# Fitting a Nanobody to a Polar Surface of HisA1

A surface rich in loops, acidic side chains and exposed backbone poses a chemical problem: a binder must replace hydrogen bonds to water while also fitting the nonpolar groups scattered among them. Here a nanobody faced such a site on HisA1, a histidine biosynthesis isomerase from *Ruegeria* sp. All structures and effects below were predicted by a model and, though plausible, remain untested.

Target sequence: MMIYPTMELLDGRCVTLDKGNLDAPMIWHVDPVETAKGFAEAGAEWMHLTDFNALQGDSSNQDLVEELIRTAGLPIQLGGGIRSREQAEFWIEKGVGRVVIGTMAAYDPAAVAELAKYYPDQVVLAVDVWQGQVMTEGWRKSGAWTPEAFVKAFGNAPFAGILVTDIDSDMSDLDAQLGLISGLAEQAHSPVIASGVVRSKDDISRLKYLPNISGALVGRALFNKTITLEEAMETAQPNPEPVAEFL

Starting nanobody: EVQLVESGGGLVQPGGSLTLSCAASGFTVSSNYLAWYRQAPGKKRELVAGITNGGSTTTRDSVRGRFTISRDNAKNSVYLQMNSLRAEDTAVYYCVTHTLEGEKHFDYWGQGTLVTVSS

Co-folded model of the target and the binder:
């Protein structure tokens, strides 16, 4: 299972949002460029990057995101405010590895399915879920889609991945979160990437035993130092030895 | 103690220029994120421009090409060069800092300097 170290930007700084609240971000005392280089130095194969200014229609981070694409030393999948083919093509031309598209996909599934065909391995479908509904516009608007209907609407479109985010990450609901992700992975025709469910190594261990889960995002847990990136990647590896030999 | 003191605000005609300065004391700016935010009456505080210790910049779209942030670590200062000023640039401008390295972590906002763009 692949680990995606995850960076979220607001006003040029690494942040974590508590329940999507843009007005009270947790701001990390790290440099974004040095942090991304650290992901590459640790041996991560991909990183995930969310631009919270772009989600609000504000391109203030554009120069920083372009610098990250050029200098981080690993491929980036980029989300936030990509709402047209023109915007997706802008970032692809800048050398981003993948574009992550949610709101546009909810409003015009056919256009995003076509974009995935035109740019093979470069388009990730975002499925952001709150209380059984697909959320749009930076998690501020409940859409008309259930998660299952949304994924089904794309048929066999060749997404590089389907990124399933559980916005409600209450620990008491972990089994429901894993049930949602596993259920979508069963019907999906593209690899599923889990988001919003990793709080510790134990969550990675549980995810890697679920069928059809190709990867997981790890963000807050890296920045608050609950887990190191190396520990996350090691835990995501297949078990090489029979367990019975230890008894 | 950490202090940020803004200066260079004032009244200017549309199309004019100003340079805002922010002198830092109680810390060395070289390890910090530095930014200018502004707040117009009845509006939320908004980023104008930011710069990391490595020189990476962020800049609000409405001021891109008109405003330039710079830092001078030897003078422990950050600057905002404001050109082609417009009425909508009228606001209180705040100098802001955030630690990016080291063991002591802090965030601080200056008291602000008023910029008025009016004929």
């Amino acid at each position: 299972m692949m680990i995606y170290p995850t960076m979220e930007l607001l006003d040029g700084r690494c942040v974590t949002l508590d329940k999507g609240n843009l007005d009270a971000p947790m701001i990390w005392h790290v440099d974004p460029v040095e942090t991304a280089k650290g992901f590459a130095e640790a041996g991560a194969e991909w990183m995930h990057l969310t631009d919270f200014n772009a989600l609000q229609g504000d391109s203030s981070n554009q120069d920083l995101v372009e610098e990250l694409i050029r200098t981080a030393g690993l491929p980036i999948q980029l989300g936030g405010g990509i709402r047209s083919r023109e915007q997706a093509e802008f970032w692809i031309e800048k050398g981003v590895g993948r574009v992550v598209i949610g709101t546009m996909a909810a409003y015009d599934p056919a256009a995003v399915a076509e974009l995935a065909k035109y740019y093979p391995d470069q388009v990730v479908l975002a499925v952001d879920v709150w209380q059984g509904q697909v959320m749009t516009e930076g998690w501020r608007k409940s859409g008309a889609w259930t998660p299952e209907a949304f994924v089904k609407a794309f048929g066999n479109a060749p997404f590089a991945g389907i990124l399933v985010t559980d916005i409600d990450s209450d620990m008491s609901d972990l089994d429901a979160q894993l049930g949602l992700i596993s259920g979508l992975a069963e019907q999906a025709h593209s690899p599923v990437i889990a988001s919003g469910v990793v709080r510790s190594k134990d969550d990675i261990s549980r995810l890697k035993y679920l069928p059809n889960i190709s990867g997981a995002l790890v963000g807050r847990a890296l920045f608050n130092k609950t887990i190191t990136l190396e520990e996350a990647m090691e835990t995501a590896q297949p078990n090489p030895e029979p367990v019975a030999e230890f008894l | 103690e950490v202090q940020l003191v803004e200066s260079g605000g004032g009244l200017v005609q549309p199309g004019g220029s100003l340079t805002l300065s922010c002198a830092a004391s109680g810390f060395t700016v070289s390890s910090n994120y530095l930014a200018w935010y502004r707040q117009a009456p009845g509006k939320k505080r908004e980023l104008v421009a930011g710069i990391t210790n490595g020189g990476s910049t962020t800049t609000r779209d409405s001021v891109r090409g008109r405003f330039t942030i710079s830092r001078d670590n030897a003078k422990n200062s950050v600057y905002l060069q404001m050109n082609s000023l417009r009425a909508e640039d009228t606001a209180v401008y705040y100098c802001v800092t955030h630690t990016l390295e080291g063991e002591k972590h802090f965030d601080y906002w200056g008291q602000g300097t008023l910029v008025t763009v009016s004929s």

Residues are numbered sequentially along each chain, without an antibody numbering scheme. Each mutant was made from, and compared with, the best design so far, called the parent sequence.

## 1. T99S

T99S was far inferior by the score. In CDR3, T99 had only grazed target H29, yet with serine the nanobody could not be placed reliably. So marginal a contact did not explain the result; the lost methyl group may have supported the loop's shape.

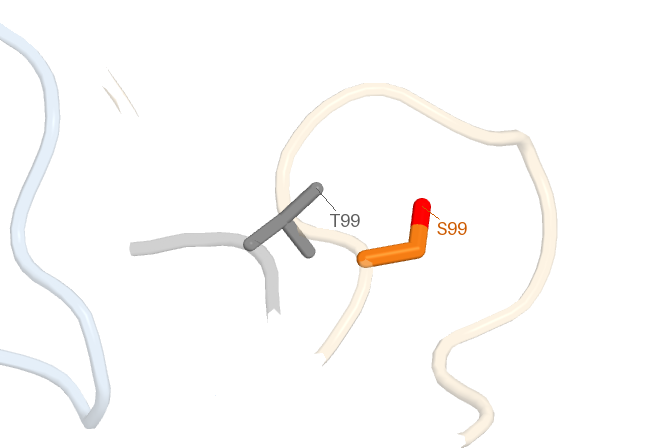
T99S, with the old binder overlaid on the new pose and no target residue close enough to draw; close-ups show old side chains in gray, new ones in orange and target residues in blue. Only one of the repeated predictions is pictured each time, with dashes for its possible hydrogen bonds; a bond that most other predictions lack is treated as absent in the text.

## 2. N53H + H98S

N53H + H98S left predicted binding about unchanged and was not kept. In CDR2, H53 replaced a faint contact with target D31 by a hydrogen bond to E34. In CDR3, S98 traded packing against target I27 for hydrogen bonds to R13 and, through its own backbone, H29. Binder S31, N32 and T58 gained contacts, while R64 lost its bond to the target S59 backbone. Gains and losses apparently balanced.

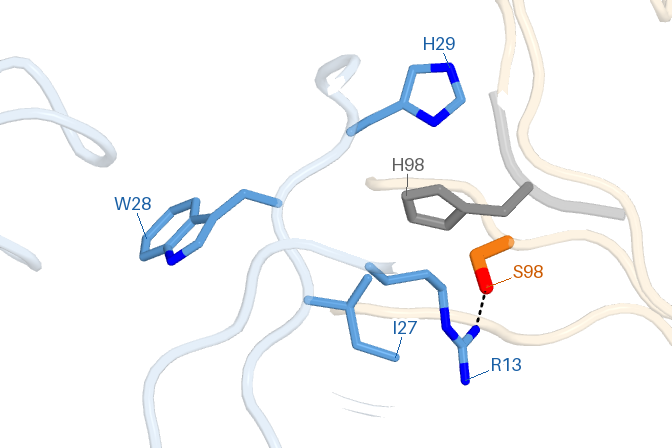
H98S with target R13, I27, W28 and H29.

## 3. N53Q + D107L

N53Q + D107L was predicted to weaken binding greatly. Binder N53 had scarcely reached target D31, and D107 in CDR3 had no consistent partner, so the contacts did not explain why the mutant lacked a dependable pose. Neither mutation was tested alone.

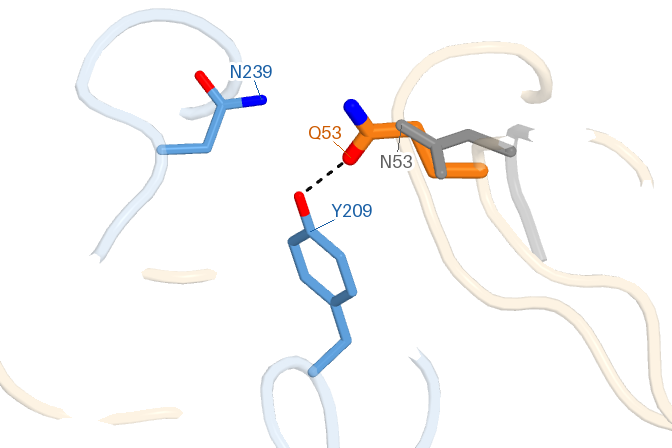
N53Q, with the old binder overlaid on the new pose, near target Y209 and N239.

## 4. N53Q + L100Q

N53Q + L100Q was expected to enhance affinity and became the parent sequence. Where the old side chains had made only glancing contact, Q53 rested against target D31 and Q100, in CDR3, against H29. Glutamine's long reach and polar tip plausibly suited these partners, although the two contributions could not be separated. Because Q53 was tolerated here, D107L became the likelier cause of the previous loss.

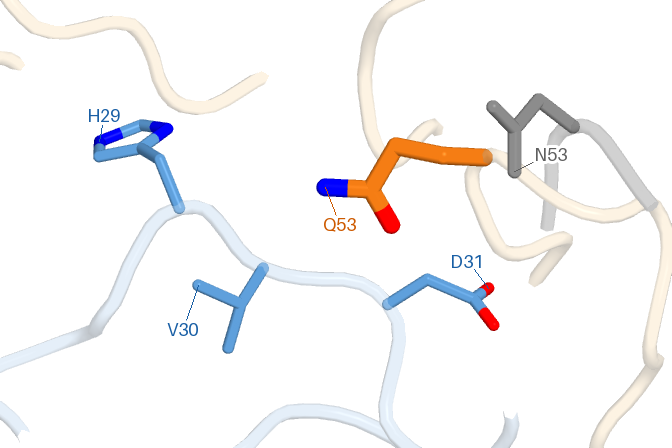
N53Q with target H29, V30 and D31.

## 5. T58L

The T58L mutant was much less likely to bind, by the model. T58 in CDR2 had lain against target L64, a seemingly natural partner for leucine, but the mutant had no well-defined pose. Either leucine's greater bulk or the loss of threonine's hydroxyl could have been responsible.

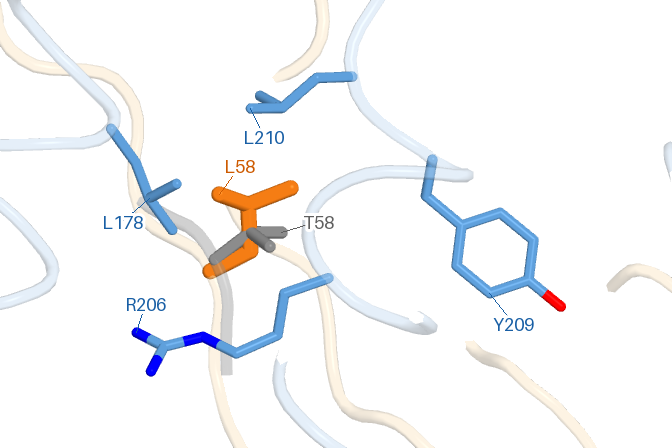
T58L, with the old binder overlaid on the new pose, near target L178, R206, Y209 and L210.

## 6. G54W + Q100L

G54W + Q100L was expected to reduce affinity sharply. The backbone of G54 in CDR2 had hydrogen-bonded to target D31, and Q100 had leaned on H29; afterward, no reliable arrangement emerged. Since the starting nanobody had occupied the site with L100, suspicion fell mainly on tryptophan, which may have crowded or distorted the glycine turn.

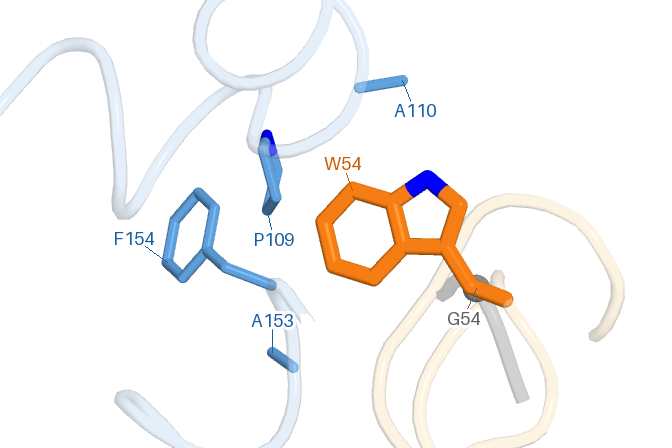
G54W, with the old binder overlaid on the new pose, near target P109, A110, A153 and F154.

## 7. T58I

By the score, T58I was far inferior to the parent sequence. Isoleucine preserved threonine's branching at the position facing target L64, yet the binding mode again became uncertain. Branching alone was therefore insufficient, suggesting that small size, the hydroxyl or both mattered.

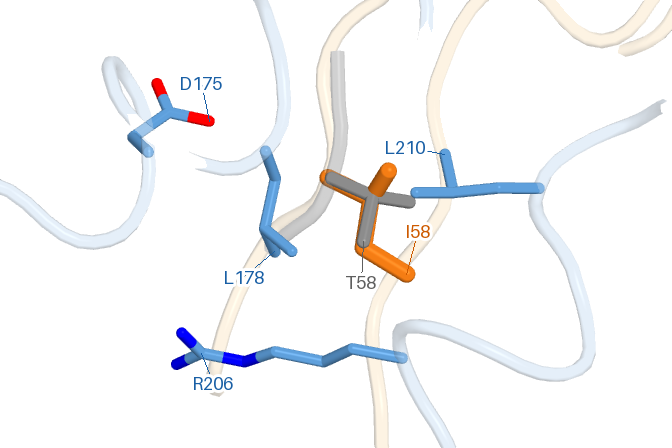
T58I, with the old binder overlaid on the new pose, near target D175, L178, R206 and L210.

## 8. S56V

S56V was predicted to weaken binding severely. S56 in CDR2 had hydrogen-bonded to target E67, and the mutant could not be positioned with confidence. Valine's side chain cannot donate such a bond and probably made a poor neighbor for the carboxylate.

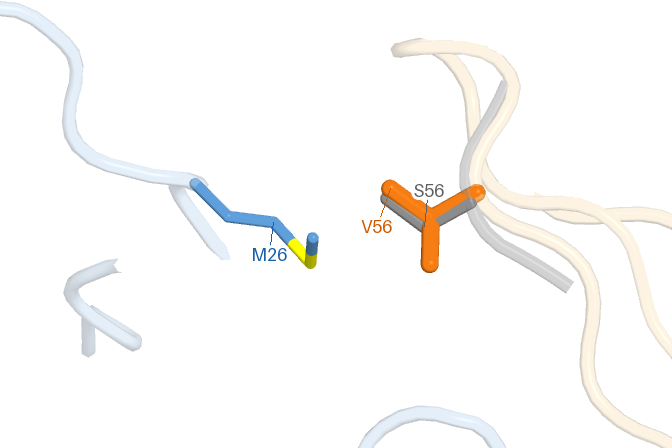
S56V, with the old binder overlaid on the new pose, near target M26.

## 9. H105V

H105V was predicted to strengthen binding and was carried forward. In CDR3, H105 had bonded to the backbone of target I27 and rested against H29. Valine instead packed against M26 and I27. This nonpolar fit apparently outweighed the loss of both histidine's contacts and the bond from binder R64 to the target S59 backbone.

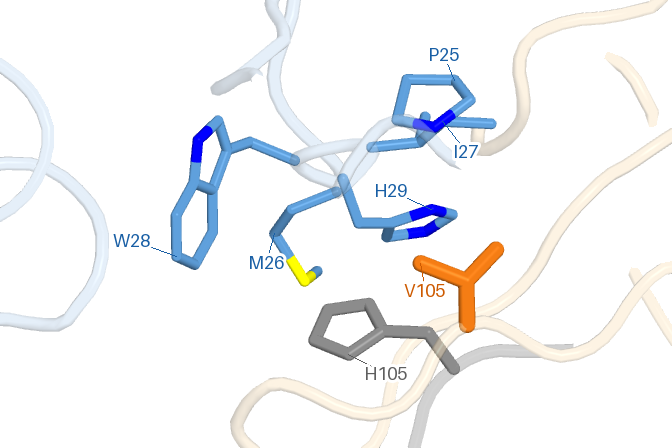
H105V with target P25, M26, I27, W28 and H29.

## 10. T52K + T58N

T52K + T58N made the nanobody far less likely to bind, by the model. In CDR2, T52 had hydrogen-bonded to target D31 and touched P32, while T58 had fitted against G12, S60 and L64. The mutant had no trustworthy pose. Lysine may have been too long despite its complementary charge, and asparagine lacked threonine's methyl group, but their effects were not separated.

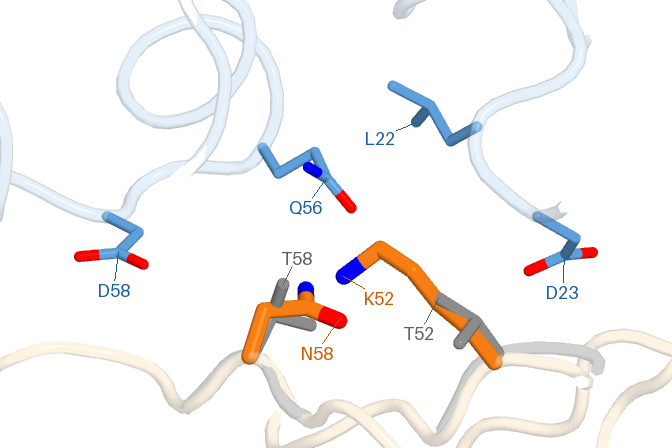
T52K + T58N, with the old binder overlaid on the new pose, near target L22, D23, Q56 and D58.

## 11. H98Y + V105T

H98Y + V105T was slightly superior by the score and became the parent sequence. Y98 retained histidine's hydrogen bond to target R13 and its contact with I27, and added packing against R13. T105 gave up target M26 but stayed against I27 and restored a bond to its backbone. Aromatic rings pack well against arginine, and threonine combines valine's shape with a hydroxyl, so either mutation could have supplied the small gain.

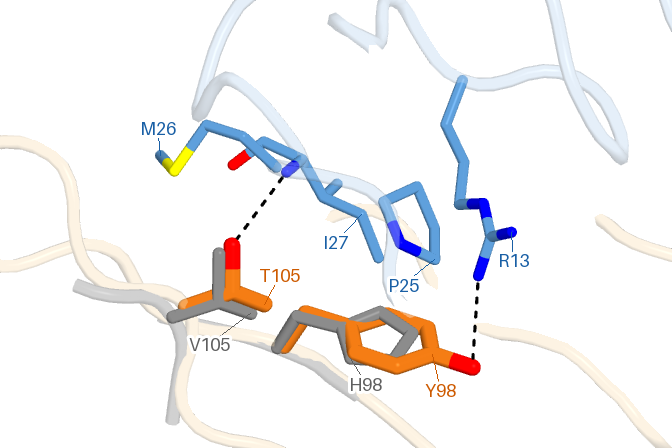
H98Y + V105T with target R13, P25, M26 and I27.

## 12. S31L + Y33S

A large reduction in affinity was expected for S31L + Y33S. In CDR1, the S31 backbone had bonded to target H29, while Y33 had bonded to the D11 backbone and covered G12 and R13. The mutant's placement was uncertain. Serine probably could not span the space tyrosine had filled, though leucine may also have disturbed the loop.

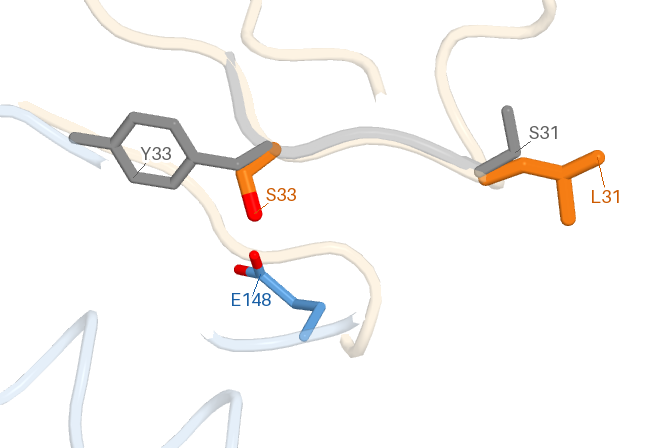
S31L + Y33S, with the old binder overlaid on the new pose, near target E148.

## 13. T59S

T59S was about equivalent by the score, and the parent sequence was retained. This CDR2 position kept its backbone-to-backbone hydrogen bond with target S60, which probably explained why the methyl group was dispensable. New contacts of binder Y33 with target D11 and binder R64 with target Q62 brought no evident advantage.

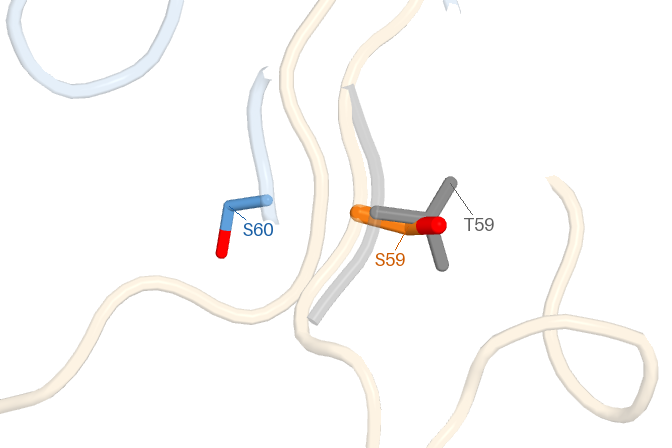
T59S with target S60.

## 14. T52W + T58H

T52W + T58H was predicted to weaken binding greatly. W52 lost threonine's hydrogen bond to target D31, bonded to the G12 backbone and spread over R13 and H29 through P32. H58 bonded to the target D11 backbone and kept G12 but lost L64. Binder Y33 and D61 gained contacts, whereas S31 and N32 lost target H29, and Y33 lost its bond to D11. The larger rings seemed to have made new contacts by displacing better ones.

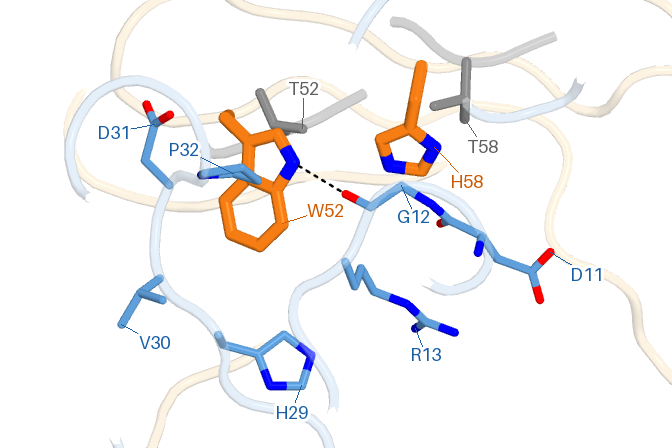
T52W + T58H with target D11, G12, R13 and H29 through P32.

## The resulting design

The best design was mutant 11, which differed from the start by N53Q + H98Y + L100Q + H105T. It was far superior to the start by the score, and its interface was modelled with confidence.

Final sequence: EVQLVESGGGLVQPGGSLTLSCAASGFTVSSNYLAWYRQAPGKKRELVAGITQGGSTTTRDSVRGRFTISRDNAKNSVYLQMNSLRAEDTAVYYCVTYTQEGEKTFDYWGQGTLVTVSS

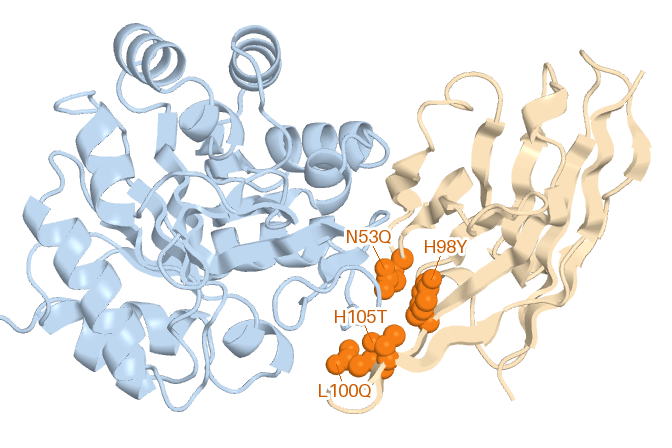
The final complex, with the target in pale blue, the binder in pale orange and side chains that differ from the start as orange spheres.

## What the predictions favored

In CDR2, the predictions favored compact residues: T52 and G54 at target D31, S56 at E67, and T58 against G12 and L64. Position 53 accommodated the longer glutamine, and position 59, bonding through its backbone, accepted serine or threonine.

Around target D11 through R13, they favored the aromatic hydrogen-bonding residues Y33 and Y98. Along target M26 through H29, they favored polar Q100 and a small branched residue, valine or threonine, at 105. Other modelled contacts were never varied, including framework Y37 and L47 at target D11 and the salt bridges from binder R64 to D63 and binder E103 to R220.

The predictions argued against larger or more hydrophobic side chains at binder positions 56 and 58, and against trimming T99 to serine. Less directly, because the mutations were paired, they disfavored bulk at 52 and 54 and the loss of Y33 or D107. Overall, they favored preserving a close polar fit in CDR2 while adjusting the packing of CDR3.